Interviewer: What surface does this nanobody cover on its target, a bAvd-like domain-containing protein?

The target sequence is: MIHKIYELYKSFHDFLRLFPKSEKYSLGQKIENTILEILEFSLQAASASKQEKTALLKTTDIKLNLLKILIRLANEIKAIDNKKYLILQEKLQEIGKMIGGWMRYLN

The starting nanobody is: QLQLVESGGGLVQAGGSMRLSCAASGSIIYDLVGWHRQAPGKQRELVAAIQELIILYDDSVKGRFTISRDNTKNTVYLQMNSLKVEDTAVYYCARIRFTIRAEKTYWGQGTQVTVSS

The predicted pose of the binder on its target:
């Protein structure tokens, strides 16, 4: 999971360089910050208690859904092309399934 | 050819120790790998799971069992200490692989652990 979030950040960071200036420091920065929050929650979950893990992963799932919406918006306003959009959405879907897998183990 | 082979089971006295191994045919470095157990007449239950830095134990084994991974051998271990008769079960290794469209679970054939009083 952590590795996939890292790869998502790496991909988005590369794409952010090509954002239109009008969106780079607004929508682009919000997406980047949200990815970093997800990474931080995942690292915190690594050593958390079972109850704290559940709460952290639920919050991470909400942030992941926000990220899907923001990345769709980035594509609709042409800050990222369809190829970049698909790359990012594939990574988001994989991370979402990993979160789902852990939440099933946590009950 | 995603295959899992459990080993290390057998008969042990209560209070004893045993290490189970789950050898994978390919890399498991990023996979969610879990040890499960099934006692006669009971449902299969999670014992411990590991993915990267994230580790989870069932409350019944916390402090007694340790899950670990050796990525160079593609192997996950379950060190079982202070064994109790209620730990008697068939122990299964499970690997959950995530793809864009699917979640696929791969199970080993199981290894019997018997704890005698």
């Amino acid at each position: 999971m952590i590795h996939k979030i890292y790869e998502l950040y790496k991909s988005f960071h590369d794409f952010l360089r090509l954002f239109p200036k009008s969106e780079k420091y607004s929508l682009g920065q919000k997406i980047e910050n949200t990815i970093l929050e997800i990474l931080e929650f995942s690292l915190q979950a690594a050593s958390a208690s079972k109850q704290e893990k559940t709460a952290l992963l639920k919050t991470t799932d909400i942030k992941l859904n926000l990220l899907k919406i923001l990345i769709r918006l980035a594509n609709e306003i042409k800050a990222i092309d369809n190829k970049k959009y698909l790359i990012l959405q594939e990574k988001l879907q994989e991370i979402g399934k990993m979160i789902g897998g852990w939440m099933r183990y946590l009950n | 050819q995603l295959q899992l082979v459990e080993s290390g089971g057998g008969l042990v006295q209560a209070g004893g120790s045993m290490r189970l191994s789950c050898a994978a045919s390919g890399s498991i470095i990023y996979d969610l790998v879990g040890w499960h157990r099934q006692a006669p007449g009971k449902q299969r239950e999670l014992v411990a799971a590991i993915q990267e830095l994230i580790i989870l134990y069932d409350d019944s084994v916390k402090g007694r069992f340790t899950i670990s991974r050796d990525n160079t051998k593609n192997t996950v271990y379950l060190q079982m200490n202070s064994l109790k008769v209620e730990d008697t079960a068939v122990y299964y290794c499970a690997r959950i692989r995530f793809t864009i469209r699917a979640e696929k679970t791969y199970w080993g054939q199981g290894t019997q652990v018997t704890v005698s009083s």

Designer: A mostly helical patch that includes the target's N-terminus, the stretch from Ala46 to Lys53, and the C-terminal helix bearing Trp102 and Tyr105. Numbering is sequential along each chain, with no antibody scheme. All structures and binding changes here are computed from predicted interfaces, not measured. Each candidate is compared with the best design so far, the reference.

Interviewer: Should I prioritize p.Tyr30Thr, in CDR1, when choosing which binders to make?

Designer: No, predicted binding falls. The binder's Tyr30 rests against target His3, and with threonine the model finds no reliable arrangement. The short side chain may be unable to replace the ring's contact.

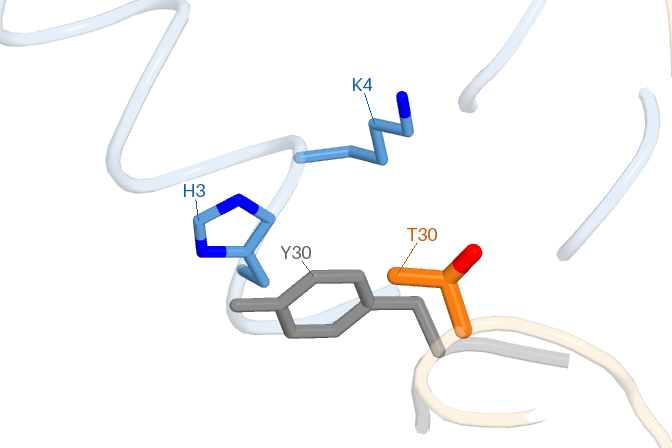
The binder's p.Tyr30Thr mutation, with the old side chain gray, the new one orange, and target His3 and Lys4 blue. Here and below, any dashes link polar atoms that lie close in one sampled model; a bond that most other predictions lack is treated as absent in the text.

Interviewer: How would binding shift if CDR2 took on p.Glu52Asp, p.Ile55Glu and p.Leu56Ser?

Designer: It is expected to weaken. In the reference, Glu52 hydrogen-bonds to the backbone of target Met1, Ile2 and His3, the Ile55 backbone bonds to target Lys53, and Leu56 lies against target Lys50, Trp102, Tyr105 and Leu106. The new geometry is uncertain. Shorter reach at 52 or lost hydrophobic bulk at 56 could matter, but no single mutation can be blamed.

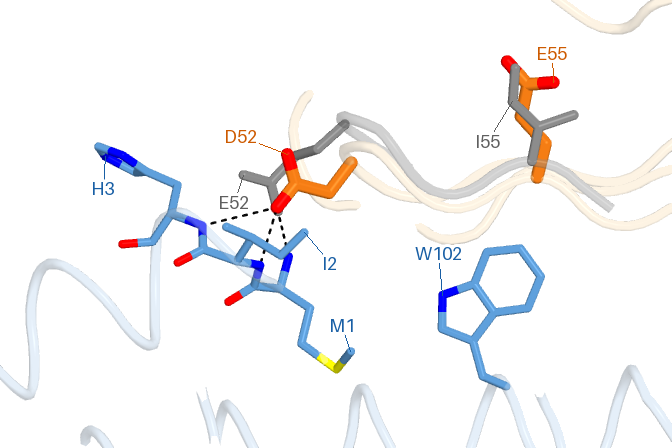
Mutations p.Glu52Asp and p.Ile55Glu with target Met1, Ile2, His3 and Trp102.

Interviewer: Would p.Gln51Phe, also in CDR2, make a stronger or a weaker candidate?

Designer: Weaker, the prediction suggests. Gln51 touches target Met1 and Trp102 and hydrogen-bonds to that tryptophan. The candidate cannot be placed confidently, but a phenylalanine side chain cannot form that bond and may be too bulky.

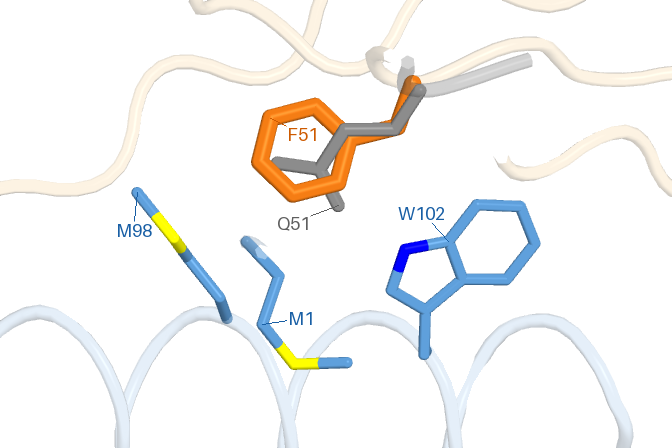
Mutation p.Gln51Phe with target Met1, Met98 and Trp102.

Interviewer: Does p.Leu56Met, with p.Ile96Phe and p.Arg101Glu in CDR3, give better affinity than the reference has?

Designer: No, poorer predicted affinity. The binder's Leu56 and Ile96 both meet target Tyr105, while Arg101 only grazes target Lys97. Reshaping the side chains around that tyrosine may spoil the fit, though without a dependable structure or separate variants the cause stays open.

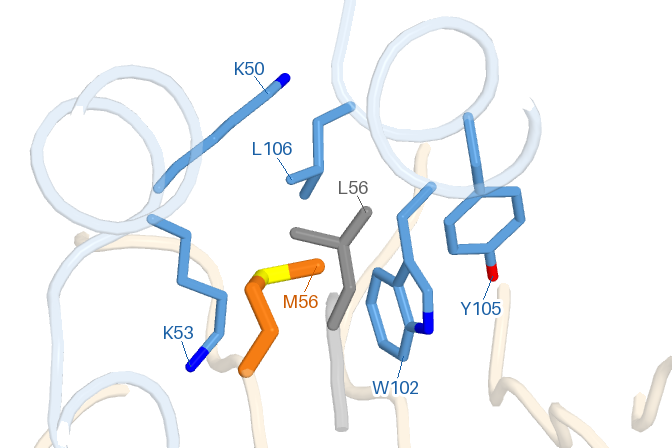
Mutation p.Leu56Met with target Lys50, Lys53, Trp102, Tyr105 and Leu106.

Interviewer: What happens to binding with p.Ile29Phe in CDR1?

Designer: It goes up in the model, and this candidate becomes the reference. Ile29 has no consistent contact, whereas Phe29 reaches target His3. The binder's Tyr30 also gains a hydrogen bond to that histidine and contact with target Lys4, and its Leu32 now meets target Gly101. The added ring seems to help seat CDR1 against the target's first helix.

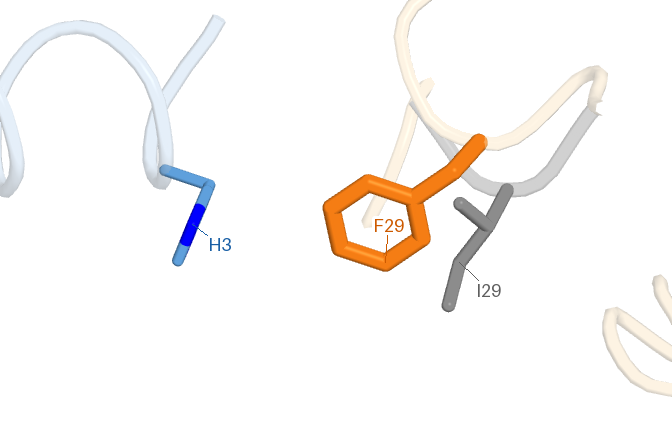
Mutation p.Ile29Phe with target His3.

Interviewer: Does p.Ile100Ala, in CDR3, deserve priority?

Designer: Yes, predicted binding rises sharply, so Ala100 joins Phe29 in the reference. Ile100 contacts target Glu90 and Gln93, while alanine keeps only Glu90. The bond from Tyr30 to target His3 also disappears, so the contacts alone don't explain the gain. Perhaps a bulky hydrophobic group sits poorly on this polar stretch of helix, where a methyl fits easily.

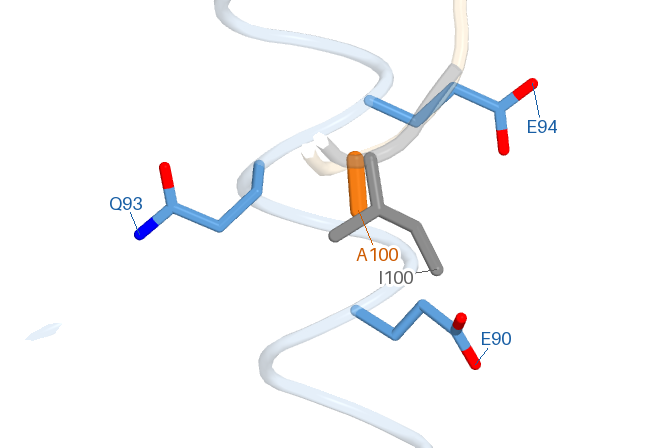
Mutation p.Ile100Ala with target Glu90, Gln93 and Glu94.

Interviewer: How would binding shift with p.Leu32Trp in CDR1?

Designer: It is predicted to weaken greatly. Leu32 fits against target Gly101, Trp102 and Tyr105. Tryptophan keeps the aromatic partners but loses the glycine, and the binder's His36 and Ala49 stop packing against target Tyr105. The large indole probably crowds the pocket that receives this tyrosine.

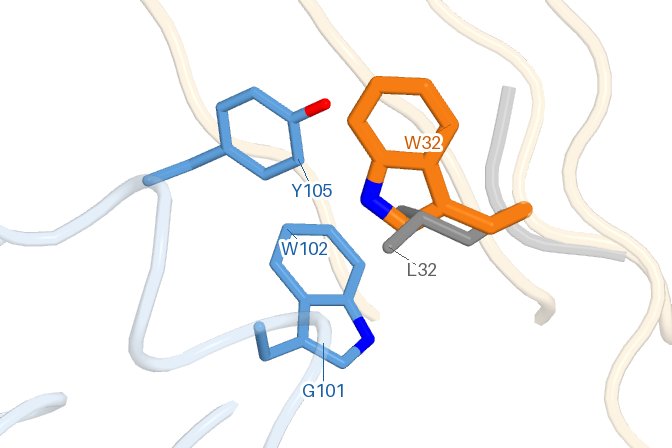
Mutation p.Leu32Trp with target Gly101, Trp102 and Tyr105.

Interviewer: Is a candidate with p.Ile54Leu in CDR2, plus p.Ala94Val and p.Ala102Gly in CDR3, stronger or weaker?

Designer: Stronger, as modelled, and all three carry forward. Leu54 keeps isoleucine's contacts with target Ala46 and Trp102 and adds Ala45, perhaps because it branches farther from the backbone. Before and after, binder positions 94 and 102 only brush target Tyr105 and Lys97, respectively. Leu32 loses target Gly101, and Gln51 loses target Met1. This comparison alone cannot divide the credit.

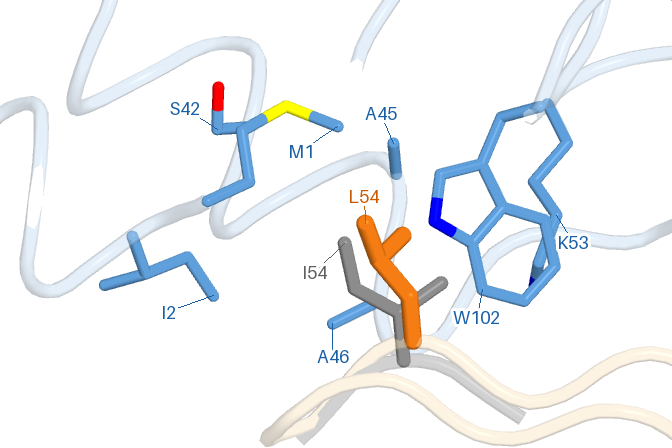
Mutation p.Ile54Leu with target residues including Ala45, Ala46 and Trp102.

Interviewer: Does p.Ile55Leu, next door, improve on the reference's affinity?

Designer: No, computed affinity is poorer. Leu55 keeps the backbone hydrogen bond to target Lys53 and adds one to the backbone of target Ala46. Meanwhile, the binder's Leu54 trades target Ala45 for Ile2. The loop may shift in a way that costs more than the new bond returns.

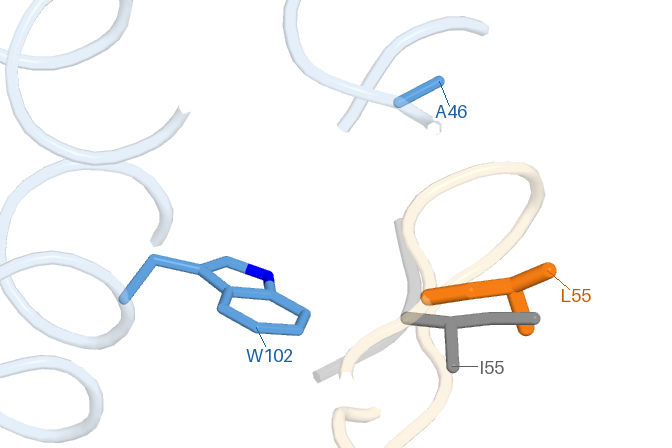
Mutation p.Ile55Leu with target Ala46 and Trp102.

Interviewer: What happens to binding with p.Ala100Gly?

Designer: It drops steeply in the prediction. Ala100 sits against target Glu90, but glycine merely skims Glu90, Gln93, Glu94 and Lys97. Leu54 again swaps target Ala45 for Ile2. With isoleucine also far behind alanine, I infer a narrow size preference: a methyl gives contact without crowding, while glycine removes it and may loosen the loop.

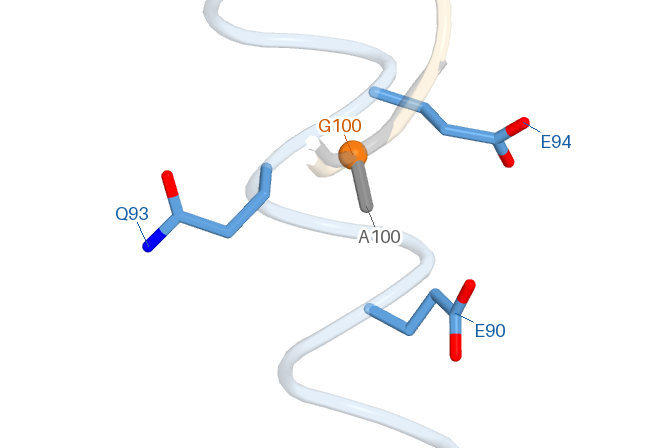
Mutation p.Ala100Gly with target Glu90, Gln93 and Glu94.

Interviewer: Should I prioritize p.Val94Ala, which restores the starting residue?

Designer: No, expected binding falls. Val94 is only marginally in touch with target Tyr105, and alanine has no stable contact. Gln51 regains target Met1, but Phe29 loses target His3 and Tyr30 loses target Lys4. Valine therefore seems to contribute indirectly, possibly by supporting the position of CDR1.

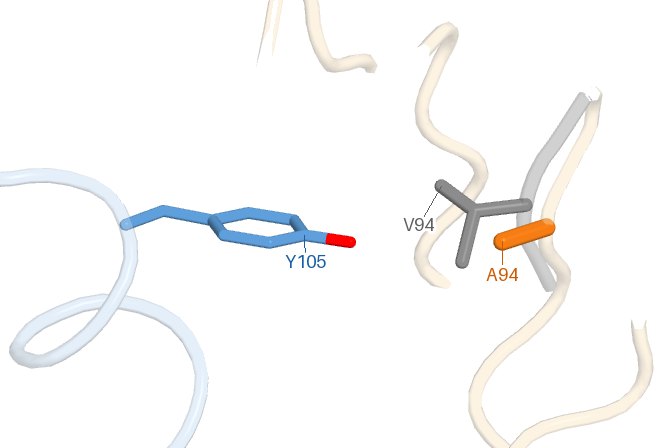
Mutation p.Val94Ala with target Tyr105.

Interviewer: How would binding shift if p.Val94Ala came with p.Ile96Arg and p.Gly102Ala?

Designer: It would weaken, according to the model. Arg96 keeps isoleucine's contact with target Tyr105, adds packing and a hydrogen bond at the backbone of target Gly101, and approaches the like-charged target Arg104. Binder positions 94 and 102 stay peripheral. The same CDR1 contacts vanish as with p.Val94Ala alone, which points toward that mutation.

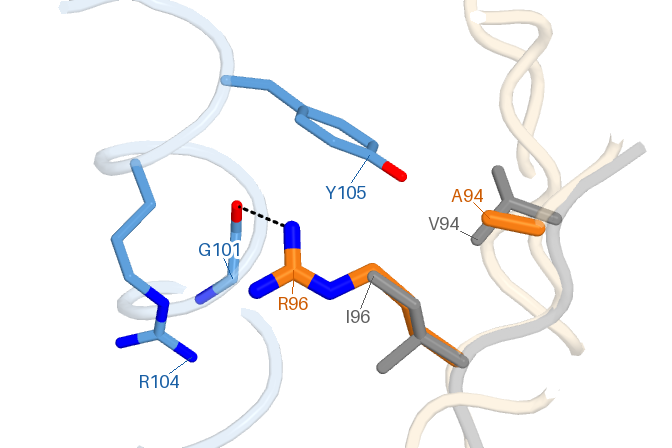
Mutations p.Ile96Arg and p.Val94Ala with target Gly101, Arg104 and Tyr105.

Interviewer: Would p.Ile96Arg by itself be stronger or weaker?

Designer: Neither; it is predicted to be equivalent, so Ile96 stays. Arginine again lies against target Tyr105 and Gly101 and bonds to the glycine's backbone, a gain that repulsion from target Arg104 may cancel. CDR1 keeps its contacts, further implicating the loss of Val94 in the combined candidate.

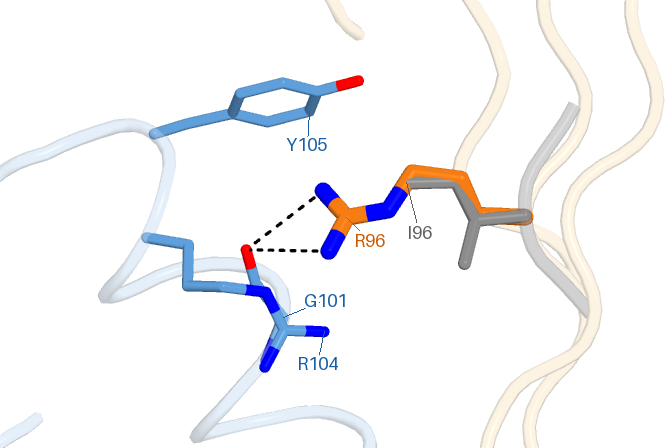
Mutation p.Ile96Arg with target Gly101, Arg104 and Tyr105.

Interviewer: Does p.Gly102Ala alone give better affinity than the reference has?

Designer: No, about equal predicted affinity, and Gly102 stays. Either residue only grazes target Lys97. This suggests that the glycine contributes little to the gain it shares with Leu54 and Val94.

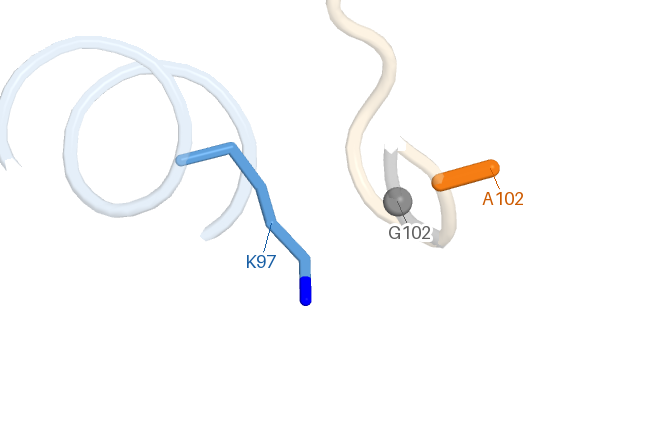
Mutation p.Gly102Ala with target Lys97.

Interviewer: What happens to binding with p.Gly102Glu?

Designer: It is expected to stay put, leaving the reference unchanged. Glutamate could in principle pair with target Lys97, but like glycine it hardly reaches it. Opposite charges at an interface's edge often gain little, because water already solvates them.

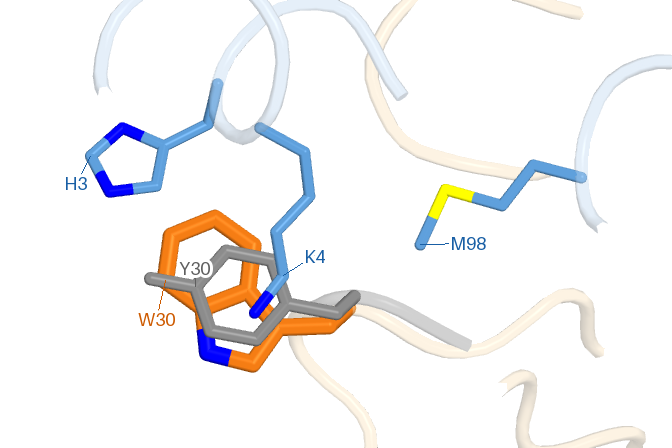
Mutation p.Gly102Glu with target Lys97.

Interviewer: Is p.Tyr30Trp one to prioritize?

Designer: No, modelled binding falls. Tryptophan contacts target His3 and Lys4 as tyrosine does, but the binder's Phe29 loses its hold on that histidine. The larger ring may displace its neighbor. Since threonine also fares worse, tyrosine seems the best-sized of the three.

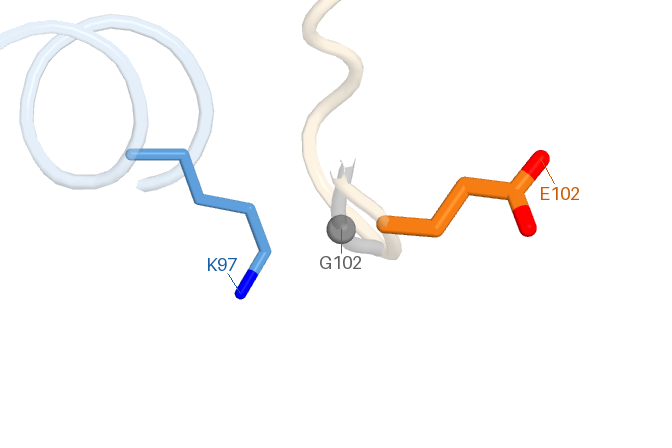
Mutation p.Tyr30Trp with target His3, Lys4 and Met98.

Interviewer: How would binding shift with p.Arg101Lys in CDR3?

Designer: The prediction shows no real shift, so Arg101 stays. Both side chains are positive and make only glancing contact with target Lys97, so the swap probably has little to disturb.

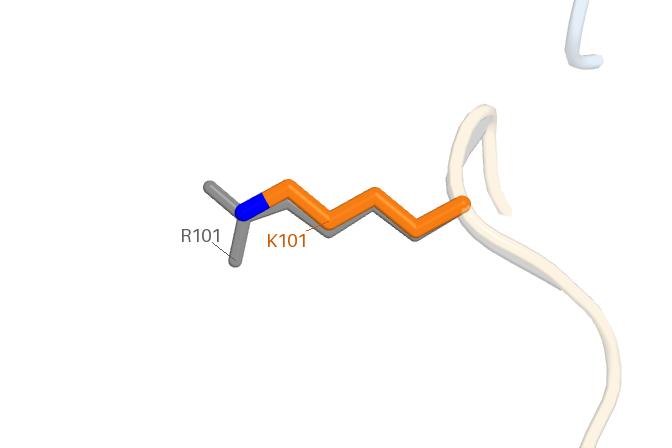
Mutation p.Arg101Lys, with no target residue close enough to be drawn.

Interviewer: Which candidate ranks best overall?

Designer: The one carrying p.Ile29Phe, p.Ile54Leu, p.Ala94Val, p.Ile100Ala and p.Ala102Gly. It is predicted to bind far better than the start, with a confidently modelled interface.

Its sequence is: QLQLVESGGGLVQAGGSMRLSCAASGSIFYDLVGWHRQAPGKQRELVAAIQELLILYDDSVKGRFTISRDNTKNTVYLQMNSLKVEDTAVYYCVRIRFTARGEKTYWGQGTQVTVSS

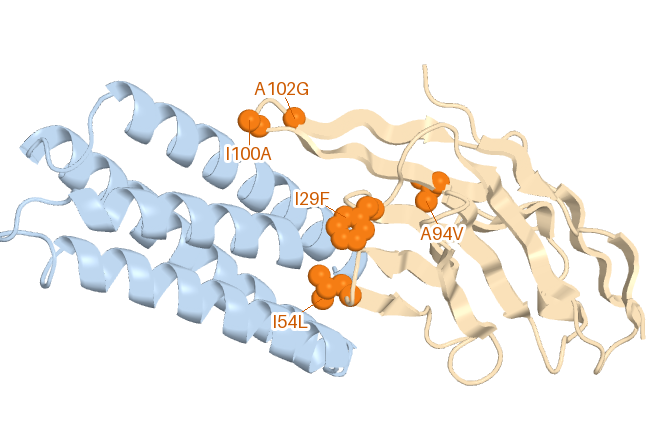
The whole final complex, with the target pale blue, the binder pale orange, and side chains that differ from the start as orange spheres.

Interviewer: So what does this target want from a binder?

Designer: The predictions favor a snug, largely hydrophobic cradle for target Trp102 and Tyr105, formed by the binder's Leu32, Leu46, Ala49, Leu54, Leu56 and Ile96, with hydrogen bonds from His36 and Gln51. Around it, Glu52 bonds to the target's N-terminal backbone, Phe98 covers target Lys97, Met98 and Gly101, and Glu103 forms a salt bridge with target Arg104, though no candidate isolates those roles.

They also favor Phe29 and Tyr30 against target His3, a small alanine at 100 facing target Glu90, isoleucine at 55, and valine at 94 as likely support. Binder position 102 is tolerant, 101 accepts lysine, and 96 accepts arginine without benefit. They argue against large rings at 32 and 51, threonine or tryptophan at 30, and either isoleucine's bulk or glycine's missing side chain at 100.